An arginine on a loop of the target, a CheW-like domain-containing protein from Negativicutes, stood out in a site built mostly from β-strands, with a mix of charged and aliphatic side chains. The binder was a helical miniprotein of 67 residues. All structures and binding outcomes here were computed, and none was measured experimentally.

Target sequence: MAEEQLVVFRLGKEEYAVSITQVKEIIHFKGTTKMPNTPAYMKGIINLRGKVIPVIELAMRFGVGAGCAVDRRVVIVETAGQEVGIVVDEVTEVIRLQEAAIEPVPTMSASNDYVRGIGKDKDRLLIILDLAKLFRKDELEEIQSSHIA

Starting binder: GLLEEFEELFKKFEKKVKGDKEMRRVARNMKKVVKEMLEDEDVDEDDFEFNLKPFIKAMKMYLEEHQ

Computed backbone of the complex, before any changes:
Amino acid sequence: MAEEQLVVFRLGKEEYAVSITQVKEIIHFKGTTKMPNTPAYMKGIINLRGKVIPVIELAMRFGVGAGCAVDRRVVIVETAGQEVGIVVDEVTEVIRLQEAAIEPVPTMSASNDYVRGIGKDKDRLLIILDLAKLFRKDELEEIQSSHIA
Amino acid sequence: GLLEEFEELFKKFEKKVKGDKEMRRVARNMKKVVKEMLEDEDVDEDDFEFNLKPFIKAMKMYLEEHQ
């Protein structure tokens, strides 16, 4: 039976999900060390138990409005062999969806190839993300070069 | 508490996922993160609980499906 466990999070009014297999841990967002000469969606870096992890504000990357969440979270994920933190407004739950309940979304342009599909869970729609496609390799390398200097 | 609940579920979960390559990776990650957080004196208790809750829910859902 092809089922996936997904971690659900919110950006503004929209709900998104990623596979639990890509999630390392979830922490409070307590700010970042801002790096010069980075895109606006790059919040900066954090030191997590001695590891330097770049942090991206996902709402800004998607061009959607961030909510007024006071208690935001950072979801630490692994992609392309690297750990990246994504700032979200709320991590709401872990759910199980059948793979058949995820409607694939054809890639219409490079700007949406990171959307794996749309999942329906009860009365809500979830935008399922493919994190390997969301973080471009050259963007991660640029971030690493900036904080090494 | 949550740690005791995690430990009880994890024993069952670890045995059940032996035949599932991806879920074994999830189990190893859960174990690693919890161990690192317990060894780190600077870990915020709220962060610890925020990781345990999704882990516990994921294990419960898996065990319910694979009884």

In the starting model, the binder's second helix ran past target Thr21, Lys24 and Glu25 toward that arginine, Arg49. Its third helix lay along target Ile26 to His28 and Val94 to Arg96. Each step was made from the best design so far and compared with it, and mutations were carried forward only where noted.

Step 1, p.Asn29Asp, was predicted to weaken binding. Binder Asn29, on the second helix, had rested against target Lys24 and hydrogen-bonded to its backbone, whereas the variant could not be placed reliably. Aspartate has nearly the same shape but lacks the amide NH2, so the loss of a hydrogen-bond donor was a plausible cause.

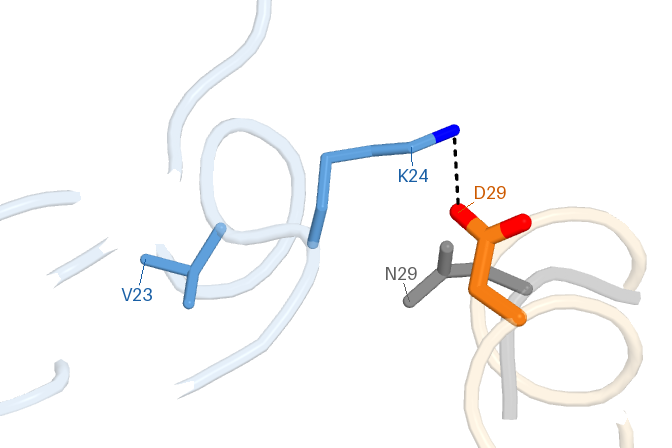
The p.Asn29Asp site, with the old side chain in gray, the new one in orange, and target Val23 and Lys24 in blue. Dashes in these pictures mark polar contacts in a single prediction; the text follows the consensus of the predictions, so the two can differ.

With p.Met61Asp in step 2, the design was predicted to bind worse. Met61, on the binder's third helix, had covered target Val94, Ile95 and Arg96, with a backbone hydrogen bond to the arginine. No dependable binding mode emerged for aspartate, whose short, charged side chain probably made a poor cover for this largely nonpolar patch.

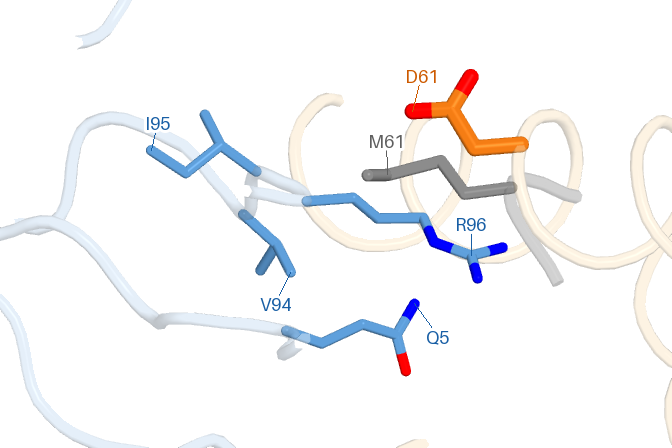
Binder p.Met61Asp beside target Gln5, Val94, Ile95 and Arg96.

Step 3 introduced p.Ala58Asp, which was expected to hurt. Binder Ala58, a turn before Met61, had hydrogen-bonded through its backbone to target Gln5. Aspartate could in principle do the same, so the trouble may have been extra bulk and charge at a close approach. The variant's position was too uncertain to confirm that.

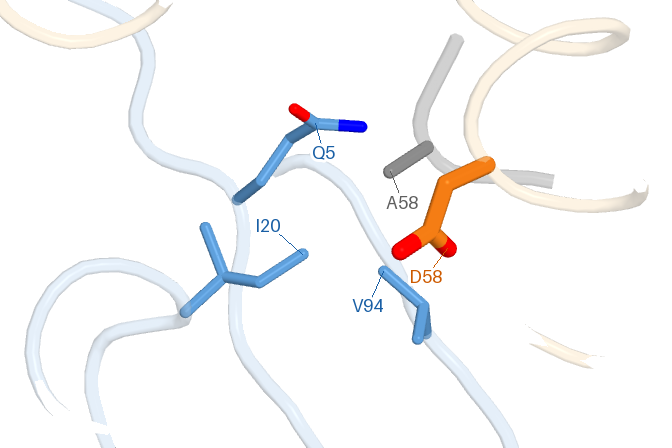
Target Gln5, Ile20 and Val94 around binder p.Ala58Asp.

In step 4, p.Asp40Pro was predicted to weaken binding. Asp40, in the loop between the binder's second and third helices, had leaned on target Arg49. The proline variant gave no trustworthy complex, perhaps because proline restricts the backbone and removes its NH, either of which could reshape a loop.

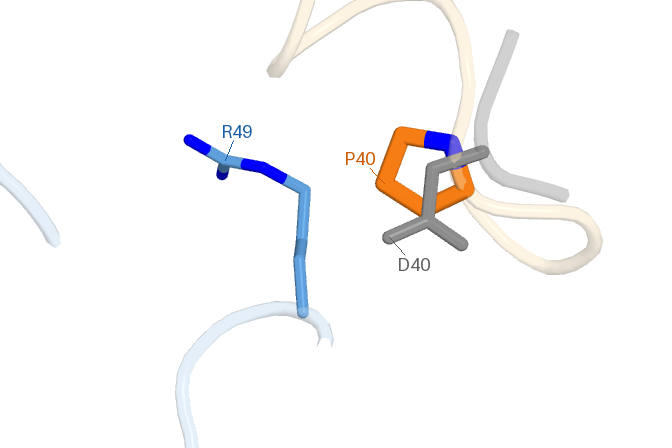
The p.Asp40Pro variant laid onto the earlier design's pose, near target Arg49.

Step 5 combined p.Asp40Phe and p.Met61Glu, and the pair was expected to hurt. It replaced both the loop residue touching target Arg49 and the methionine over target Val94 to Arg96, and no clear arrangement resulted. Another acid at binder position 61 echoed step 2, but the effects of the two mutations could not be separated.

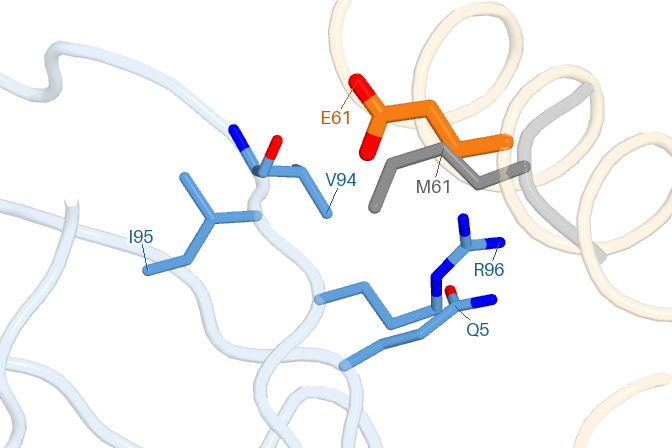
Binder p.Met61Glu superimposed on the earlier pose, with target Gln5, Val94, Ile95 and Arg96.

The p.Met61Ala variant of step 6 was predicted to bind worse, and its placement was unreliable. Alanine suits a helix and adds no charge, which made this an informative comparison. It suggested that simply losing methionine's reach across target Val94, Ile95 and Arg96 was costly.

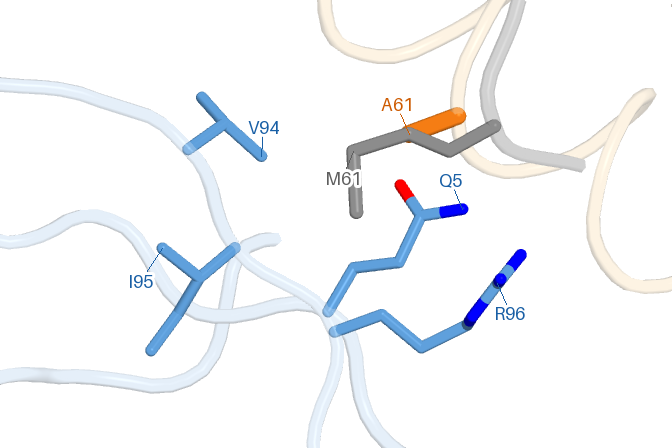
An overlay of p.Met61Ala on the earlier pose, facing target Gln5 and Val94 to Arg96.

Step 7, p.Asp40Ser, was predicted to strengthen binding and was carried forward. Serine only grazed target Arg49, where aspartate had packed against it, and elsewhere binder Lys57 lost its salt bridge to target Glu93. These contacts did not explain the gain. A small, neutral, polar residue may simply have suited this very acidic binder loop.

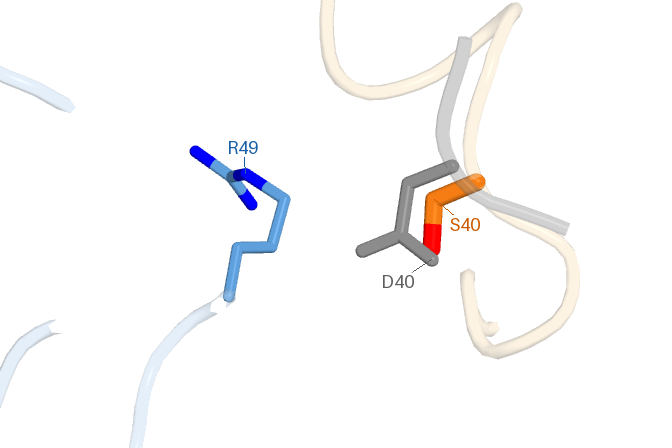
Binder p.Asp40Ser next to target Arg49.

On that Ser40 background, p.Val26Gln in step 8 was expected to hurt badly. Val26, on the binder's second helix, had sat against target Thr21, and the glutamine variant found no convincing fit. A compact hydrophobic group probably matched the threonine's methyl better than a long, flexible, polar one.

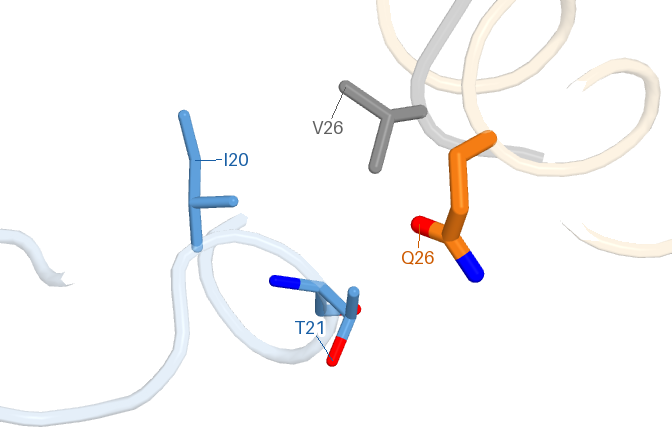
The p.Val26Gln variant placed on the earlier pose, by target Ile20 and Thr21.

Step 9 paired p.Glu36His with p.Asp46Thr, giving a design predicted to bind far worse. Glu36, on the binder's second helix, had packed against target Arg49 and formed a salt bridge with it, while third-helix Asp46 had no consistent target contact at that stage. Losing the salt bridge was the more obvious suspect, although neither mutation was tested alone and the new contacts were unresolved.

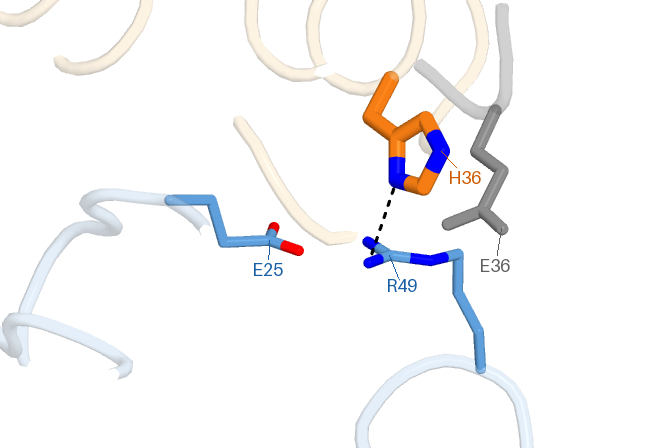
Binder p.Glu36His with target Glu25 and Arg49.

In step 10, p.Asp44Leu was predicted to weaken binding greatly. Binder Asp44, in the loop before the third helix, had formed a salt bridge with target Lys30. The variant could not be positioned with confidence. Leucine cannot pair with a charge, and it may also have removed the stabilization that aspartate often gives the start of a helix.

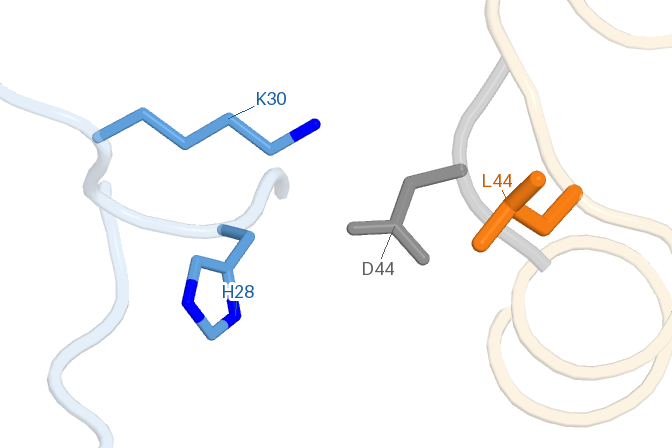
Target His28 and Lys30 beside p.Asp44Leu, overlaid on the earlier pose.

Step 11 made p.Met61Gln, and the result was predicted to bind much worse, with no settled complex. Glutamine is about as long as methionine but ends in a polar amide. Length alone therefore seemed insufficient for covering target Val94, Ile95 and Arg96.

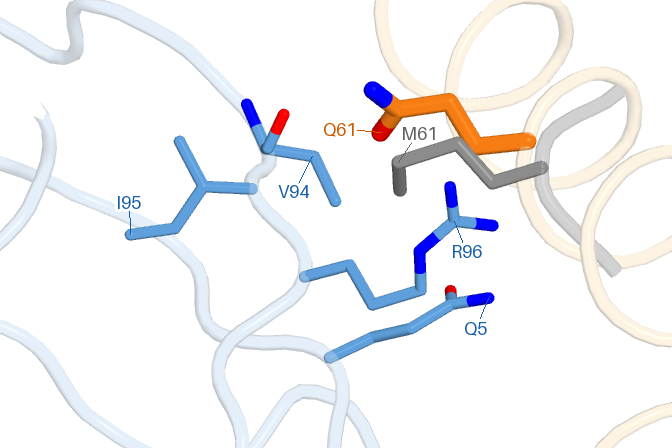
Binder p.Met61Gln mapped onto the earlier pose, near target Gln5, Val94, Ile95 and Arg96.

The mutation in step 12, p.Val33Arg, was expected to hurt. Val33, on the binder's second helix, had packed against target Glu25. Arginine might look like a natural partner for glutamate, but no reliable pairing appeared. Its size, or repulsion from nearby target Lys24, may have outweighed any attraction.

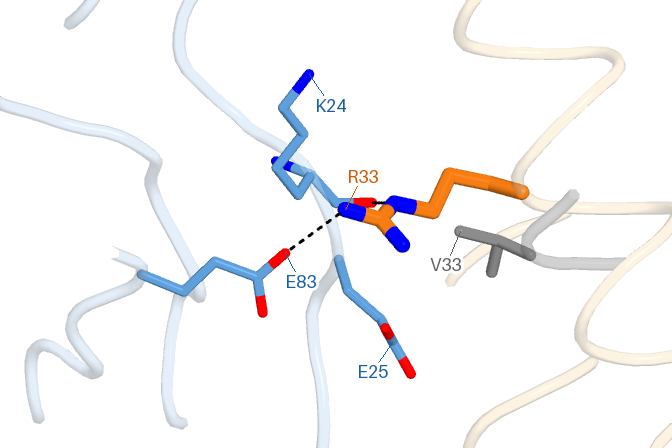
Binder p.Val33Arg among target Lys24, Glu25 and Glu83.

Step 13 brought p.Met23Trp and p.Lys32Arg into the second helix together and was predicted to strengthen binding greatly, so both were kept. Binder Met23 had only brushed target Gln5, whereas tryptophan packed against both Gln5 and Ile20. Neighboring binder Glu22 also gained packing and a hydrogen bond with target Thr21.

Binder Lys32 had been close to the like charge of target Lys24, and arginine added proximity to target Arg49 and Lys51, which hardly looked favorable. The broad indole ring filling underused space was thus the likelier source of the gain, but no variant isolated it.

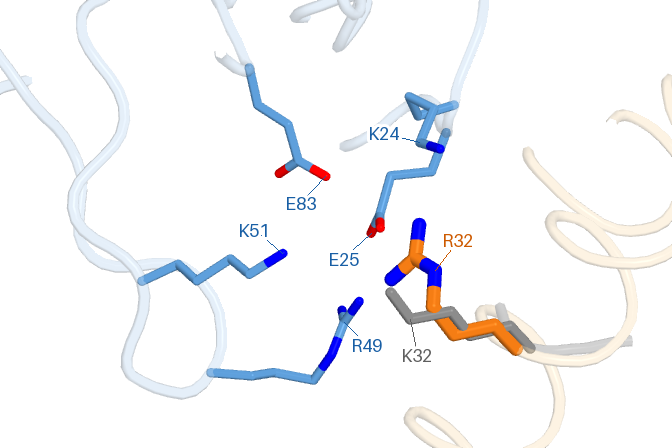
Binder p.Lys32Arg with target Lys24, Glu25, Arg49, Lys51 and Glu83.

Adding p.Val33His in step 14 gave a design predicted to bind far worse. Valine's contact with target Glu25 gave way to an ill-defined complex. Since both arginine and histidine had fared poorly here, the position probably had little tolerance for larger, more polar side chains.

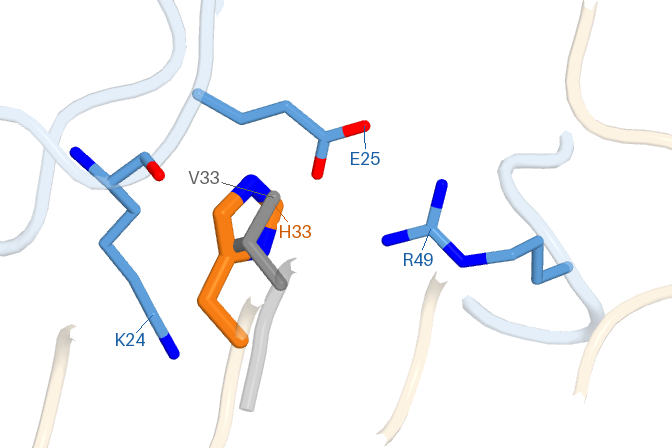
Target Lys24, Glu25 and Arg49 around binder p.Val33His.

Step 15, p.Met61Phe, was expected to help and joined the best design so far. By then methionine was touching target Gln5 as well as Val94, Ile95 and Arg96, and phenylalanine kept the same partners. Binder Lys57 lost its hydrogen bond to the backbone of target Val94. The contacts alone did not account for the improvement, but a flat, rigid, hydrophobic ring plausibly covered the patch more effectively.

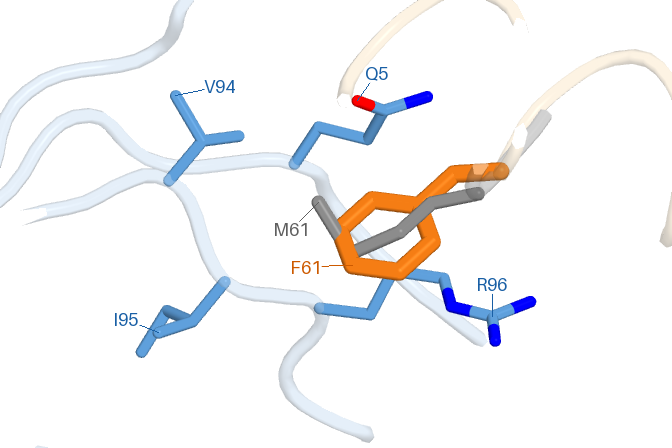
Binder p.Met61Phe against target Gln5, Val94, Ile95 and Arg96.

In step 16, p.Phe61Gln was predicted to weaken binding sharply. Glutamine still touched target Gln5 and Arg96, and its backbone hydrogen-bonded to Arg96, but the packing on target Val94 and Ile95 disappeared. Binder Lys57 even regained its bond to the Val94 backbone. Hydrogen bonds apparently could not make up for the lost nonpolar contact.

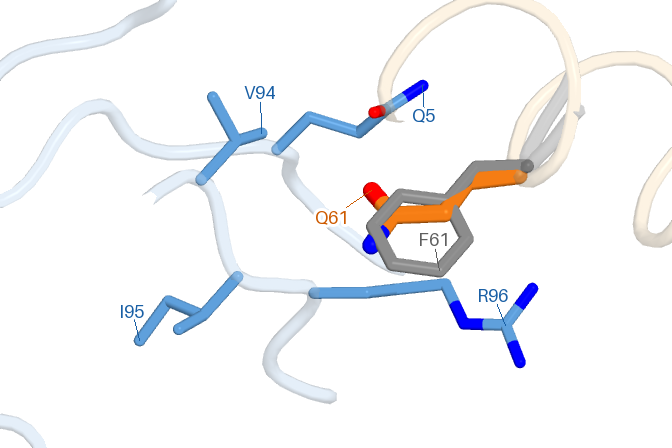
Target Gln5 and Val94 to Arg96 alongside binder p.Phe61Gln.

With p.Pro54Val in step 17, the design was predicted to bind better, and the mutation was retained. Pro54, within the binder's third helix, had made only glancing contact with target Ile20 and Val94, while valine packed against Val94. Besides adding hydrophobic contact, it restored a backbone NH, which may have steadied the helix.

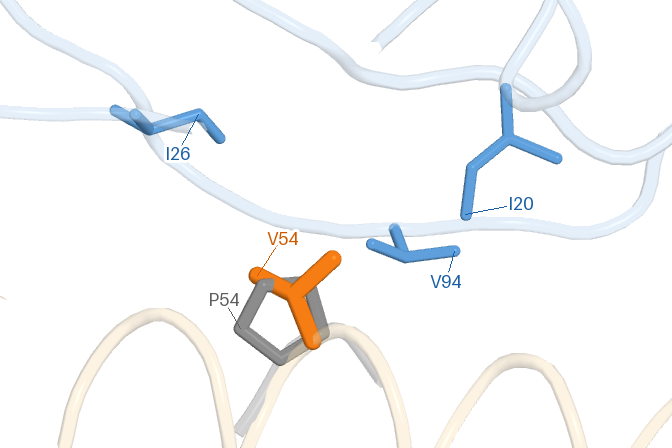
Binder p.Pro54Val near target Ile20, Ile26 and Val94.

Step 18, p.Phe50Leu, was predicted to leave binding about the same and was not adopted. Phe50, on the binder's third helix, had contacted target Ile26, Arg73 and Val91. Leucine kept only Ile26, and binder Asp46 lost a salt bridge it had by then formed with target Arg73. Hydrophobic contact with Ile26 may have been what mattered most here.

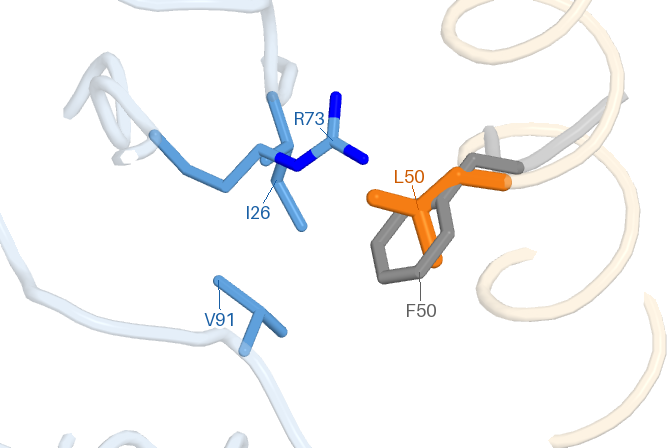
Binder p.Phe50Leu with target Ile26, Arg73 and Val91.

The best design overall came from step 17 and carried p.Met23Trp, p.Lys32Arg, p.Asp40Ser, p.Pro54Val and p.Met61Phe. It was predicted to bind far better than the starting design, with a confidently modelled interface.

Final binder: GLLEEFEELFKKFEKKVKGDKEWRRVARNMKRVVKEMLESEDVDEDDFEFNLKVFIKAMKFYLEEHQ

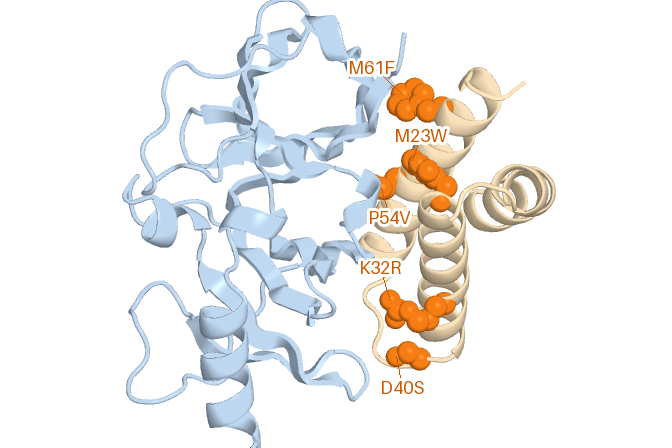
The whole final complex, with the target in pale blue, the binder in pale orange and the side chains that differ from the start as orange spheres.

Taken together, the predictions favored hydrophobic cover over target Val94 and Ile95, supplied by phenylalanine at binder position 61 and valine at 54. They also favored tryptophan at 23 against target Gln5, Ile20 and Thr21, though it was only tested alongside arginine at 32. Position 50 accepted either phenylalanine or leucine against target Ile26, and serine was the best residue tried at loop position 40.

Along the binder's second helix, the preferred pattern was compact valines at 26 and 33, an amide at 29 for the backbone of target Lys24, and probably an acid at 36 for target Arg49. Binder Asp47 and Asn51 hydrogen-bonded to the backbone of target His28 and Ile26, respectively, but were never varied. The predictions argued against small, polar or acidic residues at 61, larger polar ones at 26 and 33, aspartate at 29 or 58, proline at 40, and leucine in place of Asp44. Placing an opposite charge near a charged target residue was not expected to help where it displaced existing packing or a hydrogen bond to the backbone.